# Side-chain swaps in a minibinder against a DUF192 protein

The target is a DUF192 domain-containing protein from Panacagrimonas perspica.

Target sequence: MVARAYDQEGQLIFTRVFLPSTFLQRLRGLLGRKAPYLRDAWWFKPCSAIHTFGMRFPIDVLHLSREGRILRISAAVPPSRISICAAGHQVVELREGAAAALRLEVGNRLEVRR

Starting binder sequence: GEEELIDRLIEKLERLSGEPISYEEGKEIFRKLKEAAKRRGLSKEEFLDVLEEFESSPDDAPFRIHFYKLFHEVIR

Predicted starting complex, target first:
């Protein structure tokens, strides 16, 4: 079901968090879907890398620690690429430009609440 | 050896990412893939076969469903 995500100060950042968990849900992700809205987040855990093969639009990618701290922001990752953060344990896929628009920075923490 | 396997993995991932990957980062990804294979019950030989298939795949279509079944918890 849909969840929300908050920053370290309790501010609501993502109003619609998708939490794919099954093999098929994780495989699918955003493939064959429209670009996400500004405050949509597709949230994958565990995950250290994300590919964009088969996609038709760029996305912003957040790589998070196990605790939800942003370790790396890969902005506007084009189709047919991979984004990697070997130290990361979670990945969040966002609308292109959302990381900047929402003022997210390396070191910020994000928490999913249902 | 294992270093050669990690170097080949790095070369593949660098081509797909378009940016350099350090040996230490490649080693960590390799470790995570190995642990994922172990959780799926693969032998060492089976893991190396799937890894070689990935490394030798075309760069414009590198991800097959068989690879995803094993490794989607690392690379999705």

Nothing here is measured: all structures are computed, and each outcome comes from comparing predicted interfaces.

## 1. E73D

With E73D, predicted affinity is higher than for the starting design. Glu73, in the binder's C-terminal loop, rests against target Pro46, and Asp73 does the same. The swap keeps the negative charge on a shorter side chain, but the unchanged contact does not explain the gain. This mutant becomes the current lead.

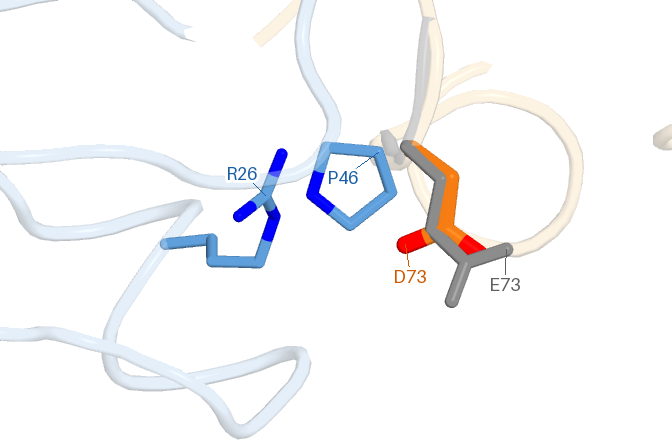
E73D beside target Arg26 and Pro46, with the old side chain in gray, the new one in orange and target residues in blue. These views use one predicted model apiece and draw its polar contacts as dashes; the description keeps to bonds found in a majority of the models.

## 2. F63L

The modelled interface deteriorates sharply with F63L. In the current lead, the loop residue Phe63 lies against target His51 and Phe53. Leucine reaches only His51, and the neighbouring binder Pro62 also loses touch with Phe53. A smaller, branched side chain probably cannot span these target rings as a flat aromatic one does. Phe63 stays.

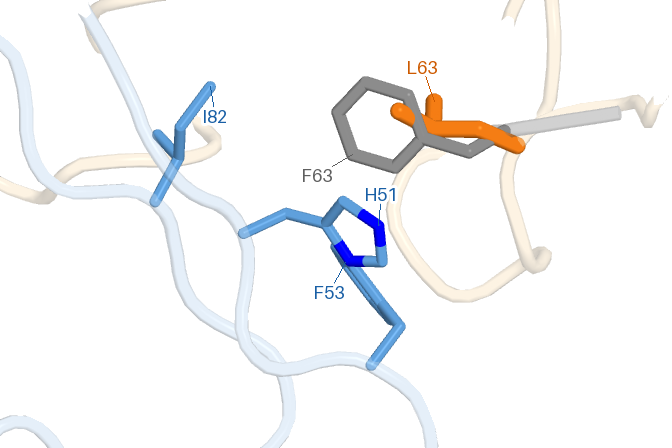
F63L with target His51, Phe53 and Ile82.

## 3. R76Y

R76Y gives much lower predicted affinity. Arg76, the binder's last residue, nestles against target Phe44, Cys47 and Ile50, forms backbone hydrogen bonds with Ala49 and His51, and makes a salt bridge to Glu93. The tyrosine mutant cannot be placed reliably. Losing the positive charge that pairs with Glu93 is a plausible cause, and the arginine is kept.

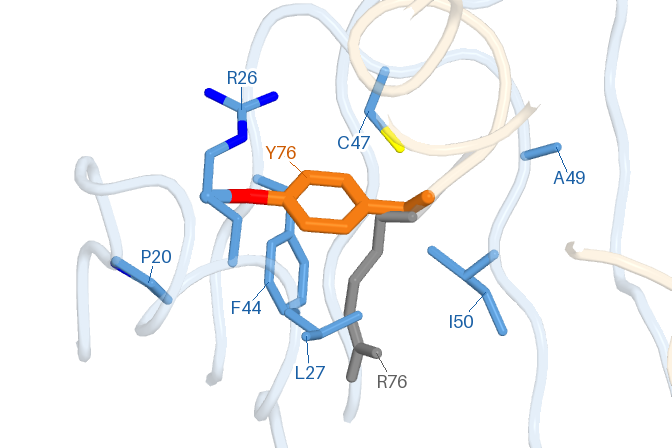
R76Y among target residues including Phe44, Cys47, Ala49 and Ile50.

## 4. K32L

Predicted affinity is far lower for K32L. From the binder's second helix, Lys32 hydrogen-bonds to target Ser48 and to the backbone of Ala86 and Gly88. Leucine has no side-chain donor and only grazes Ser48 and Ala86, suggesting that this site calls for a long side chain with a polar tip. The swap is dropped.

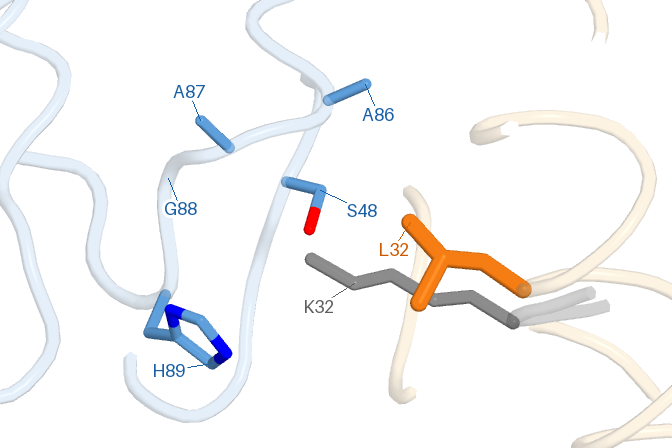
K32L near target Ser48, Ala86, Ala87, Gly88 and His89.

## 5. Y68Q

Y68Q improves the modelled interface greatly. In the current lead, Tyr68 of the fourth helix leans on target Phe23 and Leu27. Glutamine keeps Leu27, gives up Phe23 and hydrogen-bonds to target His51, while binder Ile65 loses contact with Leu27.

A slimmer, flexible amide may fit better beside His51. However, tyrosine also bonds to that histidine in the starting design, so the bond alone may not explain the gain. The current lead is now E73D/Y68Q.

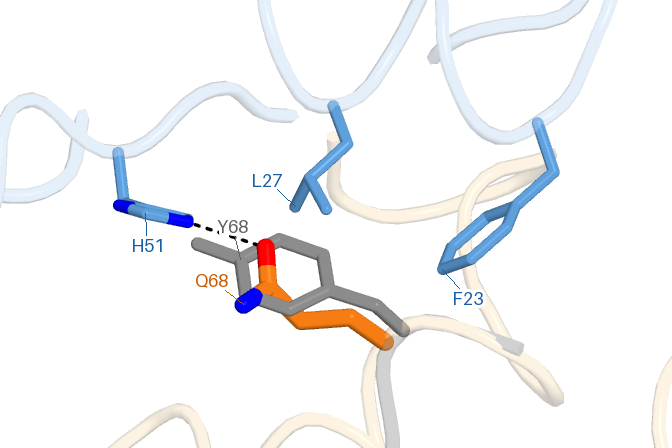
Y68Q with target Phe23, Leu27 and His51.

## 6. D73S

The D73S mutant has much lower predicted affinity. Binder Asp73 touches target Pro46, whereas serine leaves the binder's placement uncertain. Since both glutamate and aspartate support a contact here, negative charge or reach beyond that of serine may matter. Asp73 is retained.

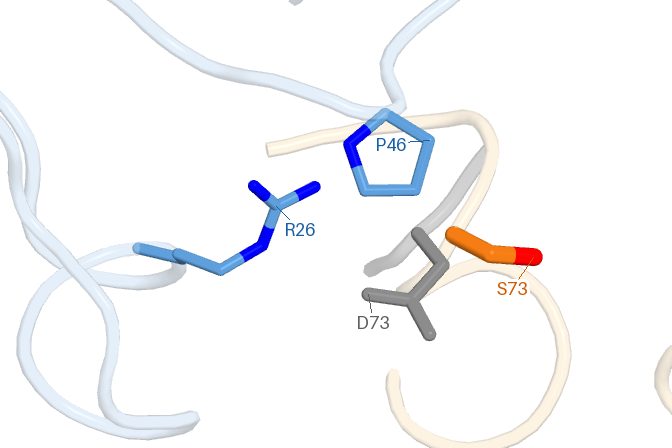
D73S beside target Arg26 and Pro46.

## 7. F63H

F63H causes a large deterioration in the modelled interface. Binder Phe63 covers target His51 and Phe53, but histidine yields no dependable arrangement to compare. Taken with the leucine result, this suggests that the position needs a ring that is both large and nonpolar. The current lead is unchanged.

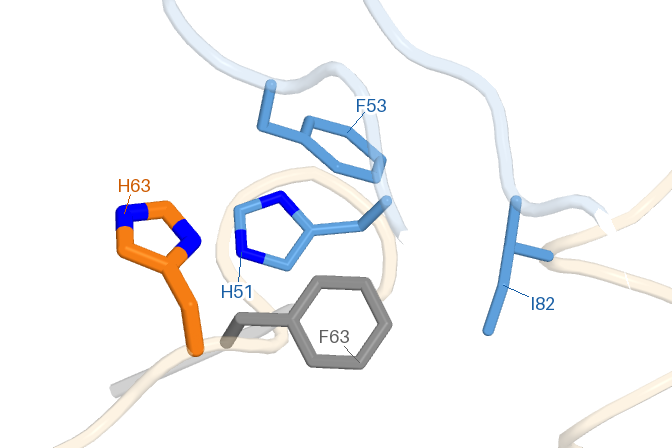
F63H with target His51, Phe53 and Ile82.

## 8. L16M

After the L16M swap, predicted affinity is much lower. Leu16, in the binder's first helix, sits against target Phe53 and Ile82 and shares a backbone hydrogen bond with Ile82. Methionine preserves all of this, so the contacts leave the loss unexplained. Leucine's branched, less flexible shape may simply fit better, and it stays.

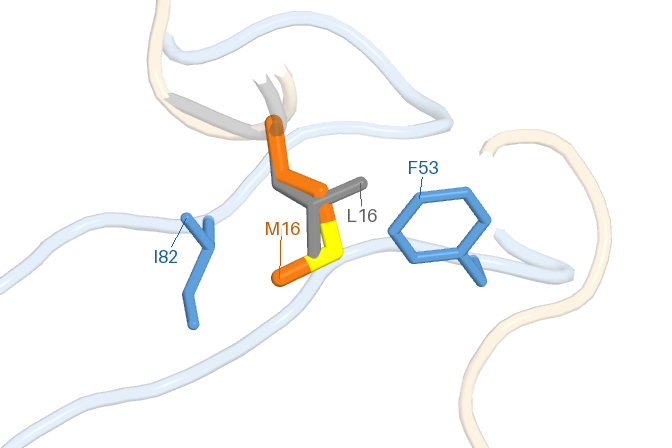
L16M next to target Phe53 and Ile82.

## 9. L16S

The modelled interface deteriorates markedly with L16S. Where binder Leu16 meets target Phe53 and Ile82, the serine mutant has no trustworthy placement. A small polar side chain is presumably a poor partner for this hydrophobic surface, although methionine indicates that hydrophobicity alone is insufficient. The mutant is set aside.

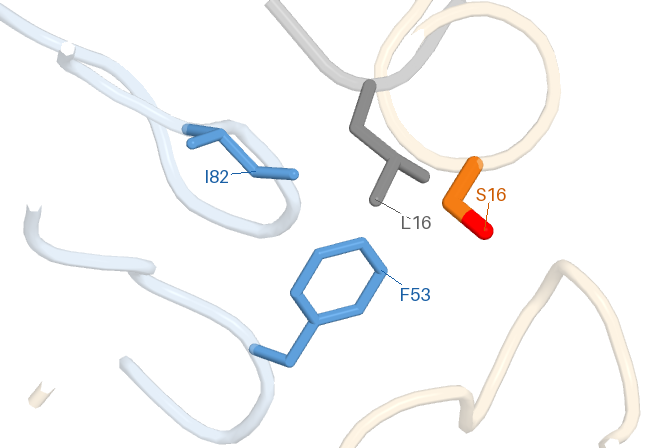
L16S next to target Phe53 and Ile82.

## 10. I29F

Predicted affinity is higher with I29F. Ile29, in the binder's second helix, contacts target Ile84 and Ala86. Phenylalanine keeps these and extends to Ser48 and Ala49, so the larger ring probably fills space between these stretches of the target.

Elsewhere, binder Ile65 regains target Leu27, and binder Arg76 adds packing against target Glu93. Binder His72 loses a hydrogen bond to target Arg26, and binder Ile75 parts from target Ile82. The current lead becomes E73D/Y68Q/I29F.

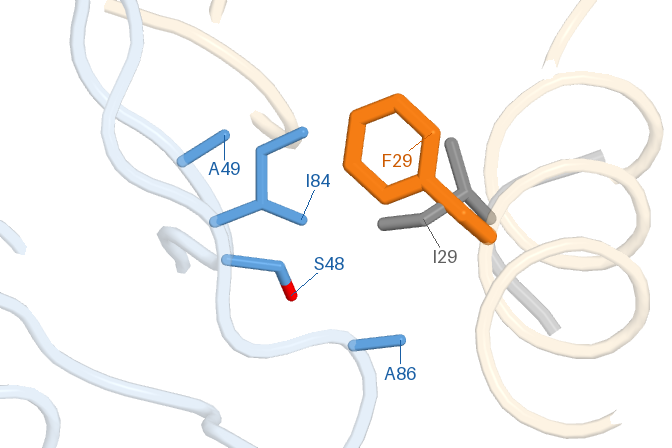
I29F among target Ser48, Ala49, Ile84 and Ala86.

## 11. E28A

E28A leaves predicted affinity about the same. Glu28 of the binder's second helix rests on target Ala86, which alanine scarcely reaches, and binder Ile65 slips off target Leu27. Neither contact appears to contribute much. With no clear gain, the swap is not carried forward.

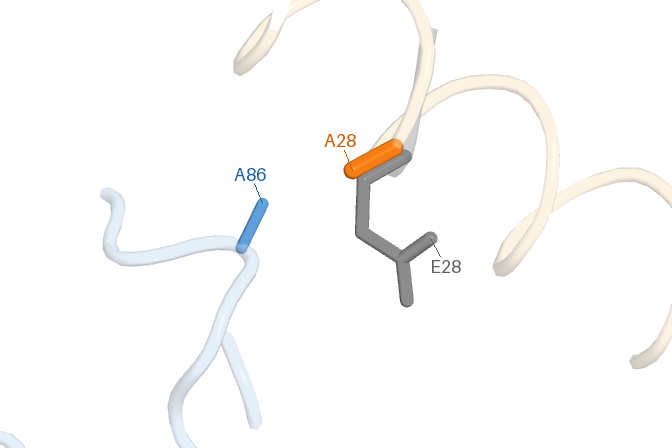
E28A beside target Ala86.

## 12. K69P

With K69P, the modelled interface deteriorates severely. Binder Lys69 lies along target Phe23, while proline holds no consistent contact. Binder Ile65 and Gln68 both lose target Leu27, and Gln68 also loses its bond to target His51, although binder Ile75 picks up target Ile50. Proline lacks a backbone NH and probably distorts the fourth helix, which would explain why its neighbours suffer. Lys69 remains.

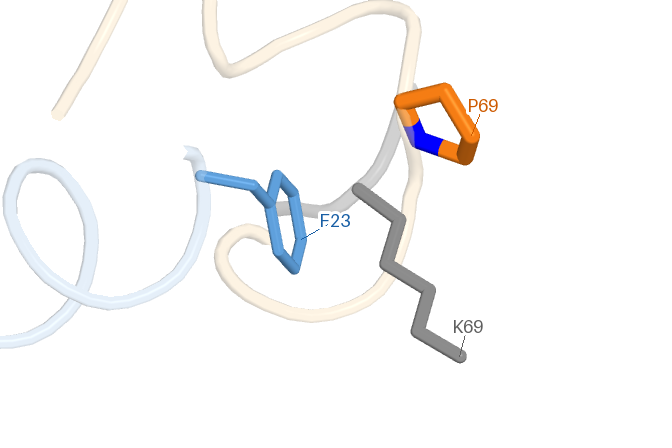
K69P beside target Phe23.

## 13. I75Y

Predicted affinity is far lower for I75Y. Ile75, in the binder's terminal loop, touches target Ala49, and tyrosine adds Ile50, His51 and Ile82. However, binder Arg76 loses its backbone hydrogen bond with His51, and binder Leu13 shifts from target Ile84 to Ile82. The bulky ring seems to gain its contacts by displacing more valuable ones. The swap is discarded.

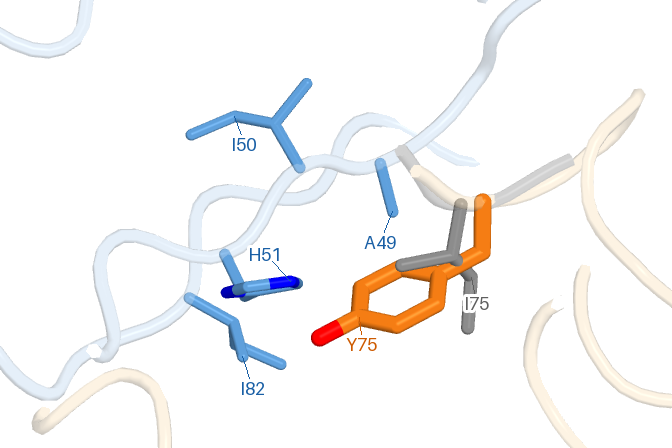
I75Y with target Ala49, Ile50, His51 and Ile82.

## 14. L13K

L13K brings much lower predicted affinity. Leu13, in the binder's first helix, makes a hydrophobic contact with target Ile84, and the lysine mutant cannot be positioned with confidence. Placing a charge against that nonpolar side chain is likely to be costly. The current lead keeps Leu13.

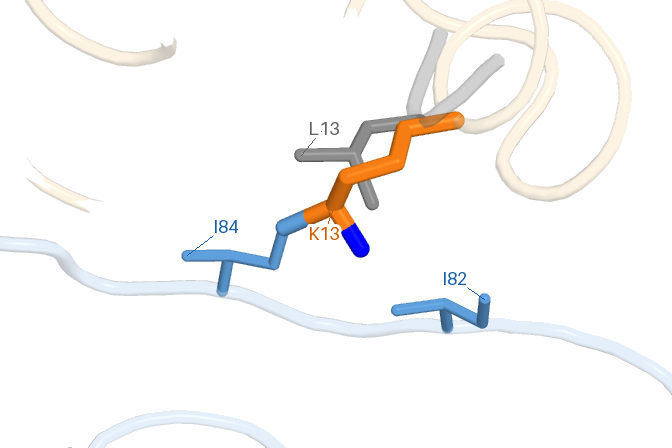
L13K near target Ile82 and Ile84.

## 15. V74P

The V74P swap makes the modelled interface deteriorate steeply. The backbone of binder Val74 hydrogen-bonds to that of target Ser48 and Ala49, pairing the terminal loop with the start of a target strand. No reliable arrangement emerges with proline, whose missing NH and restricted backbone probably prevent this pairing. Val74 stays.

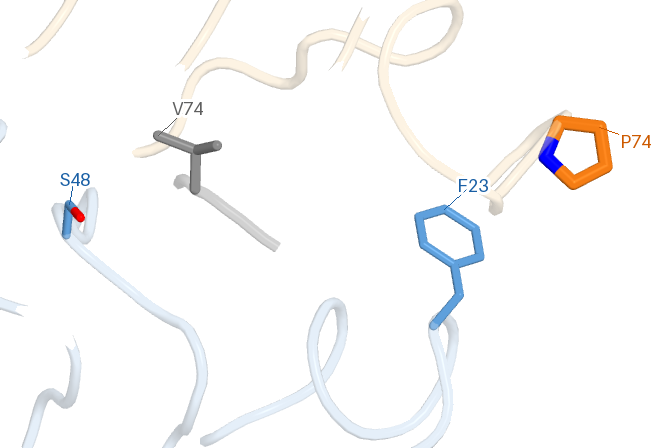
V74P, laid onto the earlier design's pose, with target Phe23 and Ser48.

## 16. H72Q

Predicted affinity hardly moves with H72Q. In the binder's terminal loop, histidine and glutamine both contact target Phe23 and hydrogen-bond through their backbone to target Arg26. Such a bond needs no particular side chain, which may explain the tolerance. The current lead retains His72.

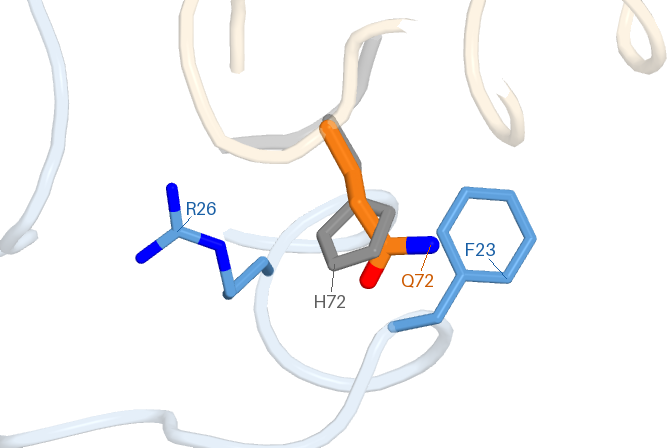
H72Q with target Phe23 and Arg26.

## 17. E28Q

For E28Q, the modelled interface is essentially unchanged. Binder Gln28 rests on target Ala86 just as glutamate does. Together with the alanine mutant, this implies that neither charge nor length matters much here. Glu28 is kept.

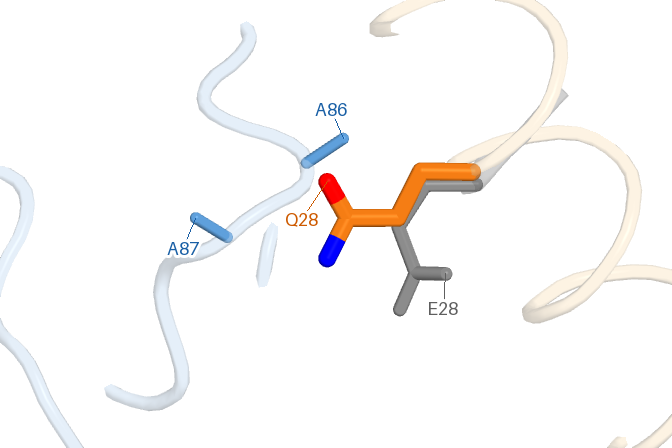
E28Q beside target Ala86 and Ala87.

## 18. D60E

D60E has about the same predicted affinity as the current lead. Asp60, in a binder loop, only brushes target Phe53, and the longer glutamate does no more. The position appears peripheral, and the swap is not adopted.

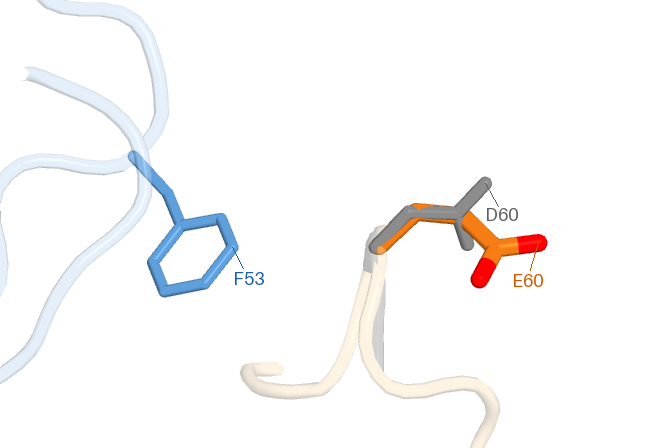
D60E near target Phe53.

## 19. K32P

Predicted affinity is much lower with K32P. The hydrogen bonds from binder Lys32 to target Ser48, Ala86 and Gly88 vanish, and proline makes no lasting contact in their place. Binder Glu25 and Phe29 also come away from Ala86, with Glu25 losing its hydrogen bond. Like leucine, proline removes the polar tip, and it may disturb the second helix as well. Lys32 stays.

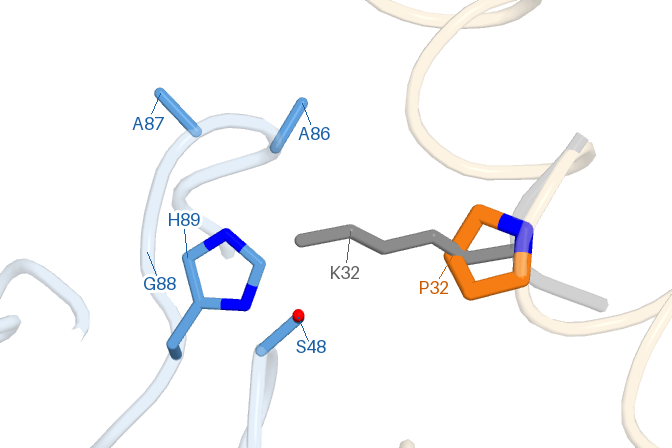
K32P near target Ser48, Ala86, Ala87, Gly88 and His89.

## The resulting design

The best design overall is E73D/Y68Q/I29F, with a confidently modelled interface and much higher predicted affinity than the starting binder.

Final sequence: GEEELIDRLIEKLERLSGEPISYEEGKEFFRKLKEAAKRRGLSKEEFLDVLEEFESSPDDAPFRIHFQKLFHDVIR

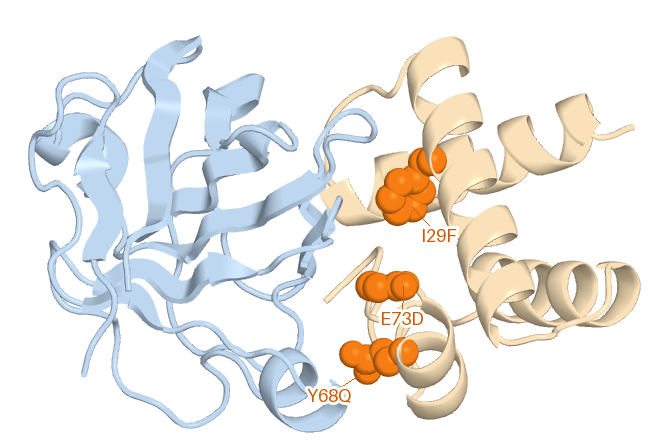
The whole final complex, with the target in pale blue, the binder in pale orange and the side chains changed by E73D/Y68Q/I29F as orange spheres.

## What this target wants from a binder

The predictions favor a binder tail that pairs its backbone with target Ser48, Ala49 and His51. Val74 and Arg76 supply that pairing, with the arginine also reaching target Glu93, and isoleucine suits the position between them better than bulky tyrosine. Aspartate is preferred at binder position 73, though the reason is unclear and it has no steady contact in the final model.

For packing, the models favor binder Leu13 and Leu16 against target Ile84 and Ile82, respectively. They also favor large nonpolar rings: binder Phe63 over target His51 and Phe53, and binder Phe29 between target Ala49 and Ile84. The favored polar partners are binder Lys32 for target Ser48, Ala86 and Gly88, and binder Gln68 for target His51.

Binder positions 28, 60 and 72 accept the swaps tried, without predicted benefit. The predictions argue against proline at 32, 69 or 74, lysine at 13, and removing the charged tips at 32 or 76. Even conservative swaps of Leu16 or Phe63 carry a large cost in predicted affinity.